# Designing a minibinder for 6-phosphogluconolactonase

The target is 6-phosphogluconolactonase from *Sulfobacillus thermosulfidooxidans*, an enzyme of the pentose phosphate pathway.

Target sequence: MPRGHIHISPSLEDVVDNLTHWLIEEAHNAIQDHGHFRLALSGGSTPKALYSYLAQEPYQSQIDWSRTEIFFSDERDVPPTHPDSNYQMANKALLARLKTPPWAIHRWYTEYSPPLALADYRAHLTANGTASYPPSLDVILLGLGPEGHTASLFPDQPVLQSHDIVAHVFVPSHHSWRYTFTLPLINHAHQIAFLVTGESKQAIISELFLEHCDVPAARVNPVHGELHWFLDKASAKAISQS

Starting binder, 71 residues: MTQKEKLQALVYELVLKHLRRKYGEDYSEEDYKKRFDAIDWERFDLDDFEGFEEFDDLGKEILVRIFLAAL

This is the structural model for those sequences.
């Protein structure tokens, strides 16, 4: 059974509402503790719903975006204007709708060579005299694929053994290149939140929680932070029985 | 000059030009030099910057992004 705090809500709408309030509290705590909120965003439909909801008042005004630094836990190797870009989705749903822009938005610079895009991301992840290596982001949001992938960390791929904090990887099942956080970086975060909704996720959630399967998401195990699972009733059907 | 020294010289000038444009007279070039000289180049894989002498404007902007973050 995976470690962490399990939050099961009746619907996607309730998950998103709970996530929004949780994220507002975590932003406040990080800013109070060390003056900044470093947040990594995910792609996917559940994060998109969160972003659209968070972009509304009164929620966007409850985060001090001027002390917030935005990263992306993974990105498709496409231009930032491409419909498949996680940056494009998050910008449209949230970042471009903020009255106070974030202190920094660190998209992946996919239009340049992979070595330079990786060097850019490492530099920003480790900027401002971060106290640790790997750096400890305040919140990393993660999705979950039906085969147990998270970020762009797929089953049986060499990146699962990486000692680097970021990687550029080919995903054979999707015939696409991705930029991704690695397990060392993910596991060093203060807060890690899986956002998992919908009936299609029931099987993988059951396998993770009841069968202890060894998929990439099962290797997310914070070294000094906390792990949270935000599930709806549909995704958590097998584990929500009291 | 080694490739490392050439890269360092290019980066020094690109970031200085950026600081002048952004801050005009409201920064210390002496302080910039001290901070630049203190950059931990061991955190960078220099092969990532291969071909830097031929970088276009976007590549030069990304160099400035990277090494401003390192200051």
């Amino acid at each position: 059974m995976p470690r962490g705090h399990i939050h099961i809500s009746p619907s996607l709408e309730d998950v998103v509402d709970n996530l929004t309030h949780w994220l507002i509290e975590e932003a406040h705590n990080a800013i109070q503790d060390h003056g900044h909120f470093r947040l990594a965003l995910s792609g996917g439909s559940t994060p998109k719903a969160l972003y659209s909801y968070l972009a509304q008042e009164p929620y966007q005004s409850q985060i001090d975006w001027s002390r917030t630094e935005i990263f992306f836990s993974d990105e498709r190797d496409v231009p930032p204007t491409h419909p498949d870009s996680n940056y494009q989705m998050a910008n449209k749903a949230l970042l471009a709708r903020l009255k106070t822009p974030p202190w920094a938005i660190h998209r992946w610079y996919t239009e340049y060579s992979p070595p330079l895009a990786l060097a850019d991301y490492r530099a920003h992840l480790t900027a401002n005299g971060t106290a640790s290596y790997p750096p400890s982001l305040d919140v990393i949001l993660l999705g979950l694929g039906p085969e147990g992938h998270t970020a762009s960390l797929f089953p049986d791929q060499p990146v699962l053994q990486s000692h680097d904090i970021v990687a550029h990887v080919f995903v054979p099942s999707h015939h696409s290149w991705r930029y991704t956080f690695t397990l060392p970086l993910i596991n060093h975060a203060h807060q890690i939140a899986f956002l998992v909704t919908g009936e299609s996720k029931q099987a993988i959630i059951s396998e993770l929680f009841l069968e202890h399967c060894d998929v990439p998401a099962a290797r997310v195990n914070p070294v000094h932070g906390e792990l949270h699972w935000f599930l709806d009733k549909a995704s958590a059907k097998a584990i929500s029985q009291s | 000059m080694t490739q490392k020294e050439k890269l360092q010289a290019l980066v020094y000038e690109l970031v200085l030009k950026h600081l002048r444009r952004k801050y005009g007279e409201d920064y210390s070039e002496e302080d910039y030099k001290k901070r630049f000289d203190a950059i931990d180049w061991e955190r960078f894989d220099l092969d990532d910057f291969e071909g830097f002498e031929e970088f276009d404007d976007l590549g030069k902007e990304i160099l400035v992004r990277i090494f401003l973050a390192a200051l």

The site centres on a target helix, where nonpolar Pro115, Leu116, Ala119 and Ala123 lie beside Asp120, Arg122 and His124. A neighbouring loop supplies Tyr109, Glu111 and Tyr112. Every residue named here with a number above 100 is the target's, and the rest are the binder's. All structures and binding effects below come from prediction, not measurement.

## The binder's third helix and the loop before it

Q: What is the predicted verdict on R65M/A69L?

A: Very unfavourable; binding falls far below that of the starting design. Arg65 originally lies against Tyr109 and His124 and forms a salt bridge with Asp120, while Ala69 meets Ala123 and His124. Methionine lacks the charge and leucine needs more room, so either could explain why the mutant has no reliable placement.

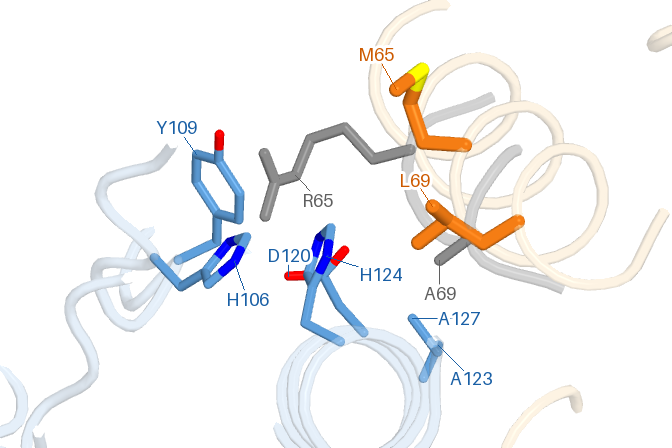
R65M/A69L near target Tyr109, Asp120, Ala123 and His124, with old side chains gray, new ones orange and target residues blue. Here and below, any dashes link polar atoms that lie close in one sampled model; the discussion ignores those that don't recur across predictions.

Q: Is R43A/F55N/L63W expected to enhance or reduce affinity?

A: It is expected to reduce it greatly, and no clear binding mode emerges. Of the three original residues, only Phe55 steadily touches the target, at Leu116. Replacing its ring with a polar amide plausibly costs hydrophobic packing, though the other mutations may contribute.

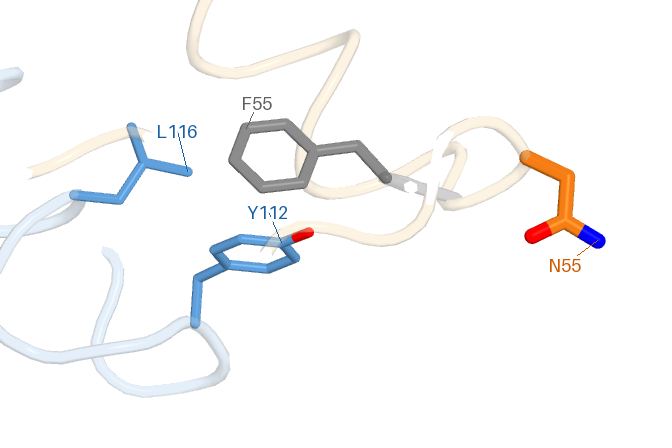
F55N overlaid on the earlier pose, near target Tyr112 and Leu116.

Q: True or false: F55Y/R65L/A69S and the starting design are predicted to bind about equally?

A: False; the mutant is predicted to bind far worse, with an uncertain position. Leucine cannot pair with Asp120 as Arg65 does, and the other mutations add hydroxyls at the contacts with Leu116 and Ala123. Any of these could hurt.

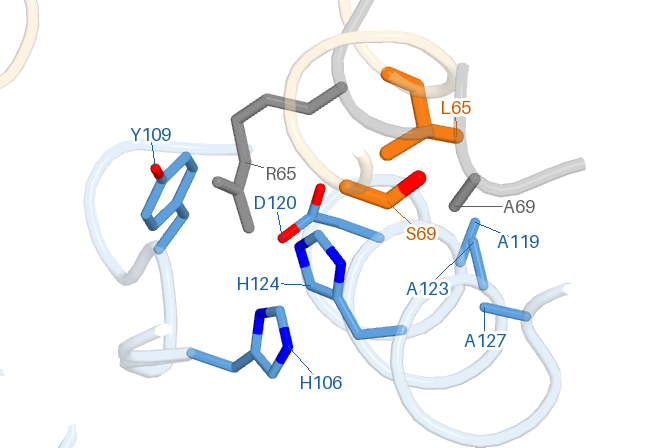
R65L/A69S near target Tyr109, Asp120, Ala123 and His124.

Q: What verdict would you give D56N/I62M?

A: Unfavourable; modelled binding goes down. Ile62 rests against Tyr109, Tyr112 and Leu116, whereas methionine touches Tyr112 and Asp120. Position 56 loses its faint contact with Tyr112, and Arg65 stops packing against His124. Branched isoleucine may fill this hydrophobic patch better than flexible methionine.

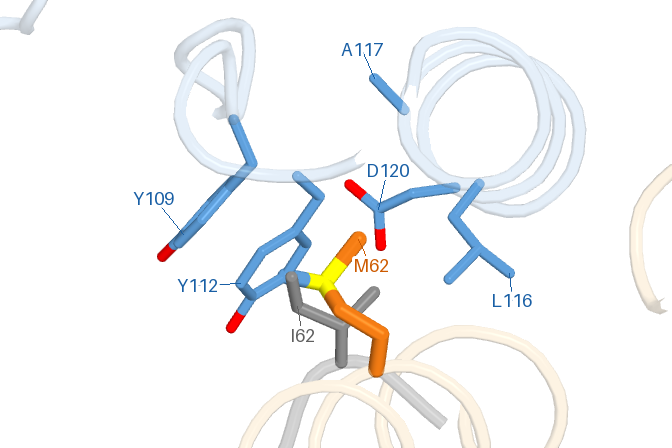
I62M among target Tyr109, Tyr112, Leu116 and Asp120.

Q: Should K17E/E61Y raise or lower affinity?

A: It is expected to raise it, and this mutant becomes the best design so far. Glu61 has no lasting target contact, but Tyr61 packs against Tyr109. Position 17, in the first helix, has none before or after. The aromatic pairing is the likelier cause, although neither mutation is tested alone. Both carry forward.

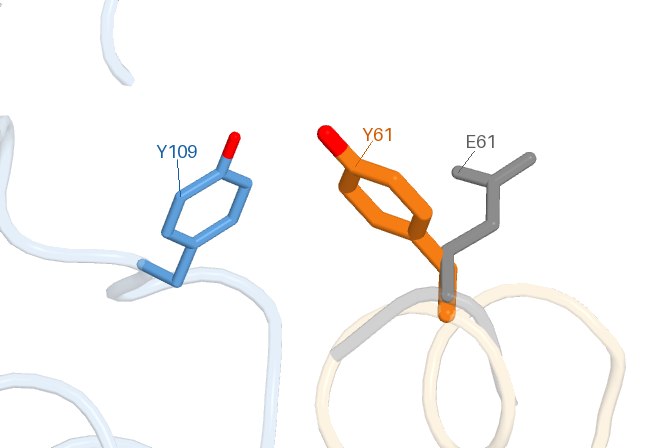
E61Y beside target Tyr109.

## Around target Arg122 and Asp120

Q: R43E/D48Y/Y61F roughly matches the best design so far. True or false?

A: False; computed binding is far weaker. In the best design so far, Arg43 hydrogen-bonds to Thr126 and Asp48 forms a salt bridge with Arg122. Both links disappear, while Tyr48 still touches Pro115 and Ala119 and Phe61 still meets Tyr109. The lost links need not be the cause: reversed charge at 43 or bulk at 48 could also matter.

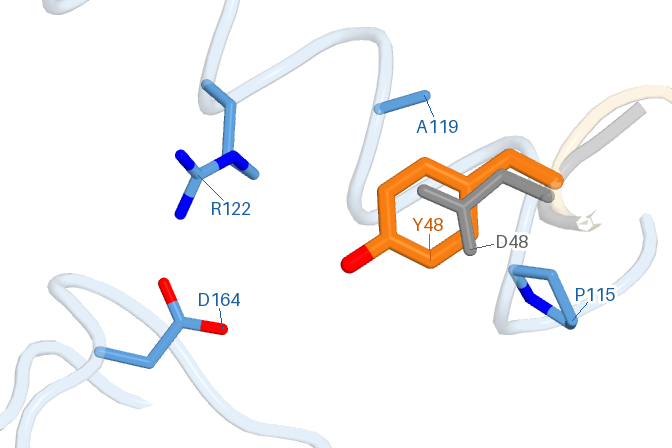
D48Y near target Pro115, Ala119 and Arg122.

Q: How would you judge R43Q/D48E?

A: Neutral; predicted binding is about flat, and neither mutation is kept. Glu48 retains the Arg122 salt bridge and the Pro115 contact but leaves Ala119. Gln43 loses the Thr126 hydrogen bond, which suggests that bond is dispensable.

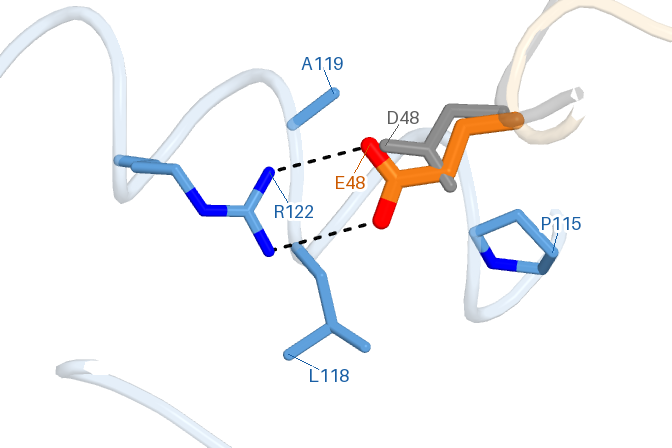
D48E near target Pro115, Ala119 and Arg122.

Q: Is D56F/R65V expected to be affinity-enhancing or affinity-reducing?

A: Strongly reducing, by prediction, with no dependable docking. Asp56 hydrogen-bonds to Tyr112 in the best design so far, and phenylalanine may disturb that contact. Short, uncharged valine cannot reproduce Arg65's salt bridge to Asp120.

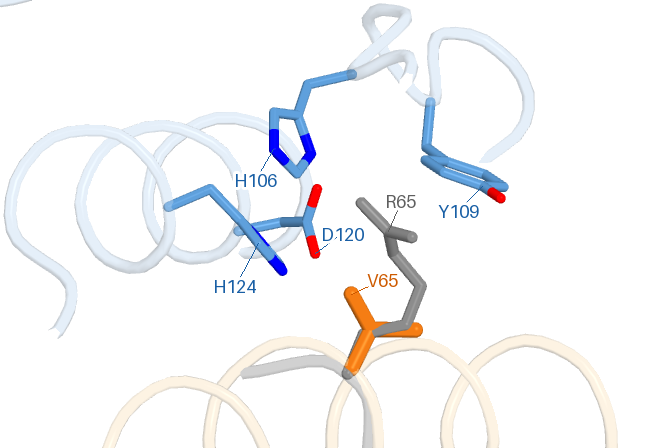
R65V overlaid on the earlier pose, near target Tyr109, Asp120 and His124.

Q: Is it true that D48E/R65V leaves predicted binding about the same?

A: No; it is predicted to be far worse, and the complex is poorly defined. Since D48E is tolerated alongside R43Q, suspicion falls on R65V, which removes the long, charged side chain spanning Tyr109, Asp120 and His124.

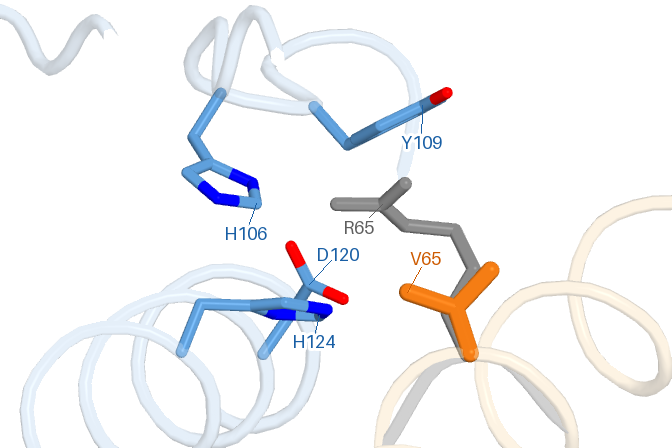
R65V placed on the earlier pose, with target His106, Tyr109, Asp120 and His124.

Q: What is the verdict on D48E/R65Y/L71T?

A: Very unfavourable; computed binding drops steeply, and placement is unreliable. Leu71 has no steady target contact, so position 65 is again the main suspect. Tyrosine offers packing surface but no positive charge for Asp120.

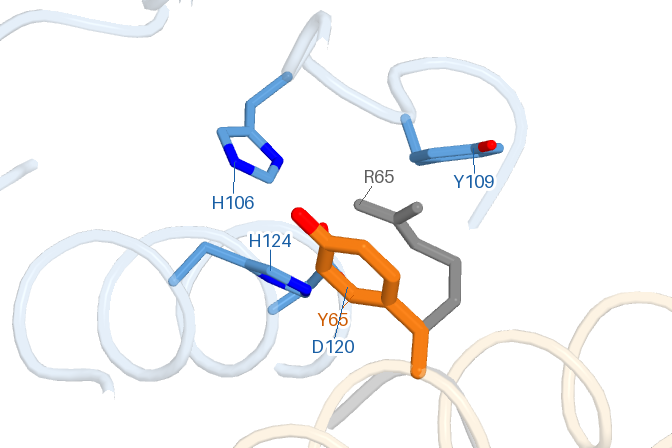
R65Y overlaid on the earlier pose, near target Tyr109, Asp120 and His124.

## The flanks at target Tyr112 and Ala123

Q: Would you expect F49Y/D56K/G59P to strengthen or weaken binding?

A: It is expected to weaken it severely, leaving no convincing bound arrangement. The mutations add a hydroxyl where Phe49 meets Leu116 and Ala119, reverse a charge beside Tyr112, and replace a glycine that grazes Tyr112 and Leu116. Proline might also distort the third helix, but these effects cannot be separated.

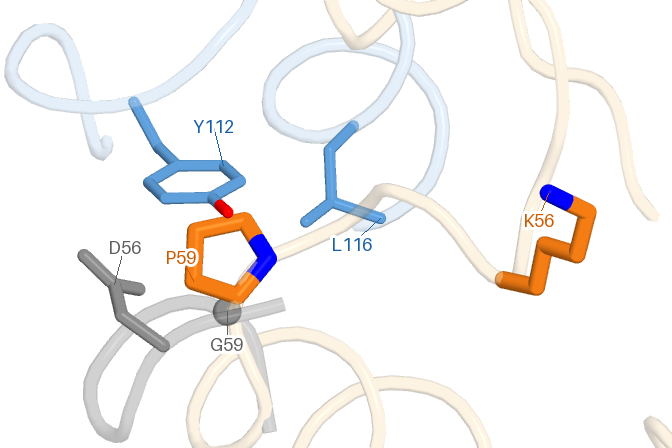
D56K/G59P overlaid on the earlier pose, near target Tyr112 and Leu116.

Q: True or false: D48S/L63D/A69G is on a par with the best design so far?

A: False; modelled binding is far worse, with no settled orientation. Serine lacks Asp48's charge for Arg122, aspartate puts a charge where Leu63 brushes Leu116, and glycine removes the methyl facing Ala123 and His124. The last two may also destabilize the binder's helix.

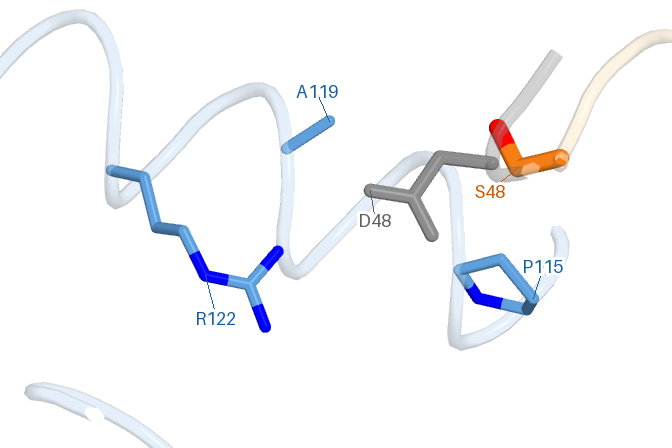
D48S overlaid on the earlier pose, near target Pro115, Ala119 and Arg122.

Q: What verdict does G59F/A69W earn?

A: Very unfavourable; predicted binding plunges, and the binder cannot be placed with confidence. Gly59 lies close to Tyr112 and Leu116, and Ala69 sits directly against the target helix. Large rings probably overcrowd one or both spots.

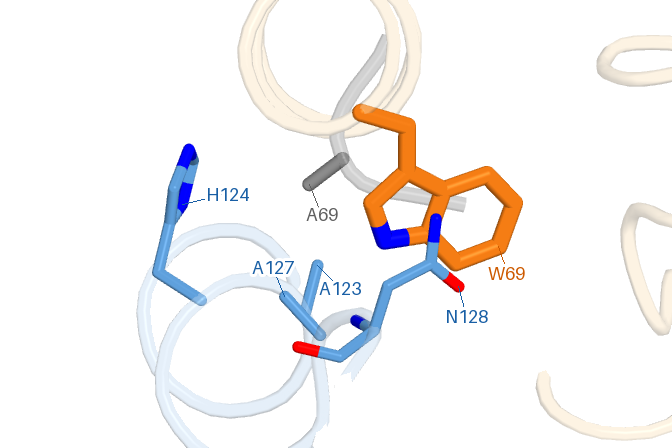
A69W overlaid on the earlier pose, near target Ala123, His124 and Ala127.

Q: Is R21K/R43N/D45N expected to enhance or reduce affinity?

A: It is expected to enhance it, and all three mutations join the best design so far. None of the new residues steadily touches the target. Arg65 gains a hydrogen bond to His106 and a backbone hydrogen bond with His124, while the Arg43–Thr126 bond, Asp48–Arg122 salt bridge and Phe49–Ala119 contact disappear. The binder may settle differently, but contacts at the mutated positions do not explain the gain.

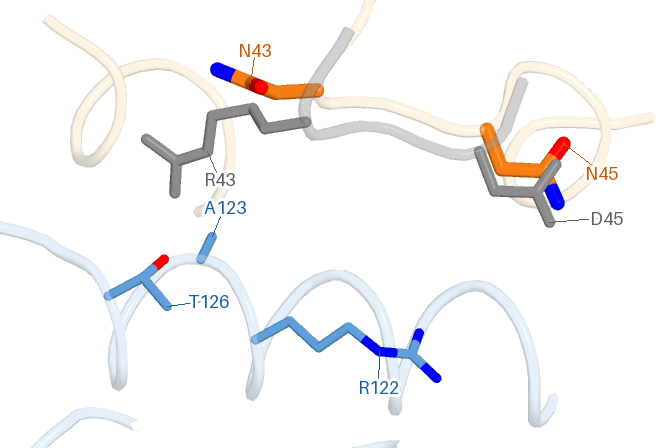
R43N/D45N near target Arg122, Ala123 and Thr126.

## The patch around target Leu116

Q: F49L/F55V/L58D and the best design so far are predicted to bind about equally. True or false?

A: False; the mutant's computed binding is far weaker and its position unclear. Phe49 and Phe55 both cover Leu116, and Leu58 lies against Tyr109, Glu111 and Tyr112. Smaller side chains probably leave gaps, and Asp58 may repel Glu111.

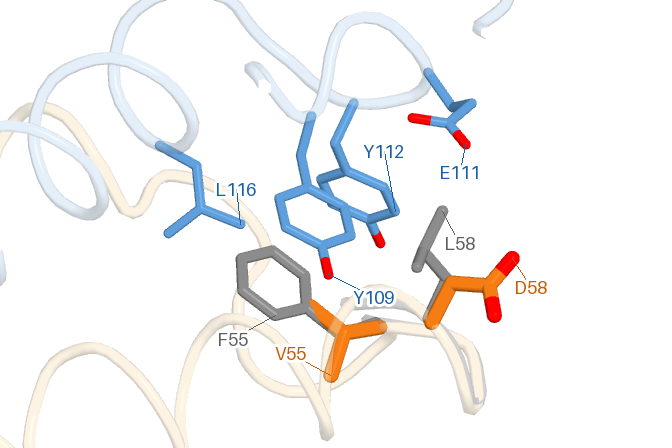
F55V/L58D overlaid on the earlier pose, near target Tyr109, Glu111, Tyr112 and Leu116.

Q: How would you rate I62L/I66W?

A: Very unfavourable; modelled binding falls sharply, without a trustworthy complex. Both isoleucines touch Leu116 and Asp120, with Ile62 also reaching Tyr109 and Tyr112, and Ile66 reaching Ala119. Tryptophan may be too large here, and leucine's different branching may also fit poorly.

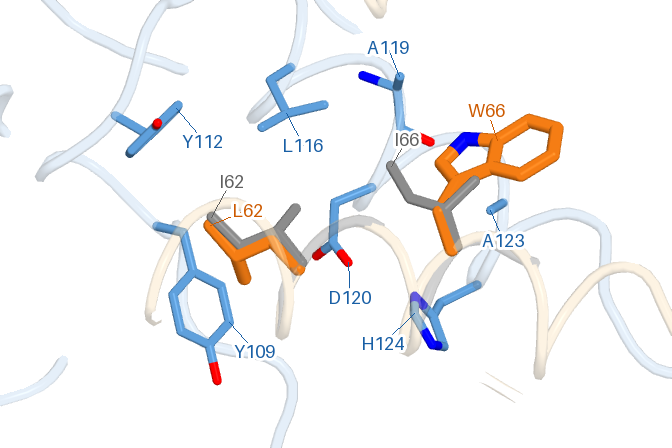
I62L/I66W overlaid on the earlier pose, near target Tyr112, Leu116, Ala119 and Asp120.

Q: Should I66Y/A69L raise or lower affinity?

A: It is expected to lower it greatly. Tyr66 keeps Ala119 but trades Leu116 and Asp120 for Ala123. Leu69 adds Ala127 to alanine's contacts, and Arg65's hydrogen bond with His124 no longer involves the backbone. The larger residues may prevent the helices from fitting closely, despite the new contacts.

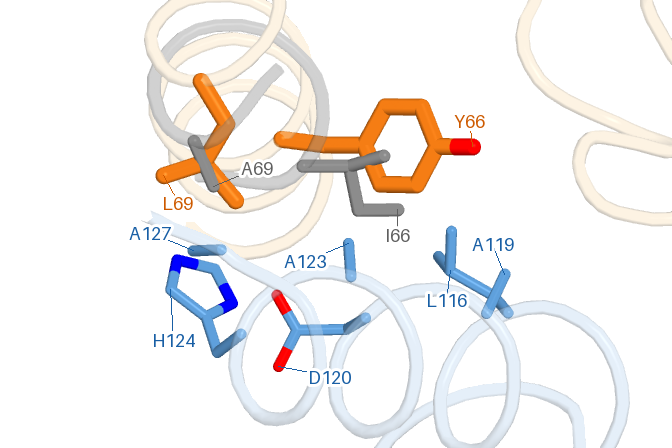
I66Y/A69L near target Leu116, Ala119, Asp120, Ala123 and Ala127.

## The whole interface

The best design overall carries K17E/R21K/R43N/D45N/E61Y. It is predicted to bind far better than the start, with a confidently modelled interface.

Final sequence: MTQKEKLQALVYELVLEHLRKKYGEDYSEEDYKKRFDAIDWENFNLDDFEGFEEFDDLGKYILVRIFLAAL

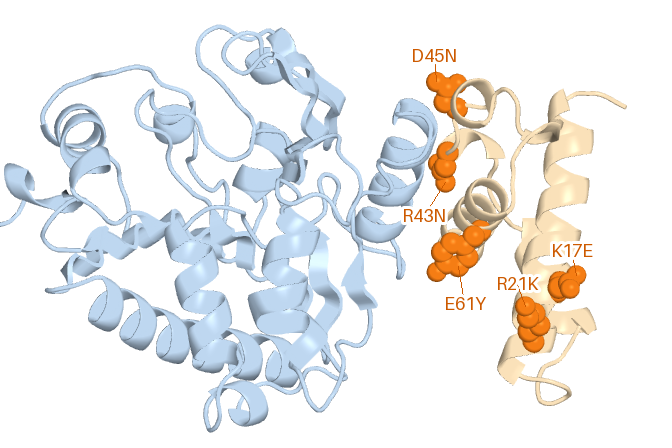
The final complex, with the target pale blue, the binder pale orange and side chains that differ from the start as orange spheres.

The predictions favor a binder helix with arginine at 65, pairing with target Asp120 and hydrogen-bonding to His106 and His124. Around it they favor isoleucines at 62 and 66 against Leu116, Leu58 and Tyr61 against the target's tyrosine-bearing loop, and small residues at 59 and 69. In the binder's loop, Phe49 and Phe55 cover Leu116 and Asp56 makes a backbone hydrogen bond with Tyr112. The polar links to target Arg122 and Thr126 appear optional.

Because every mutant combines mutations, these preferences are inferences. The predictions argue against removing the charge at 65, adding bulk at 59, 66 or 69, and making the hydrophobic side chains around target Leu116 and Tyr112 smaller or more polar.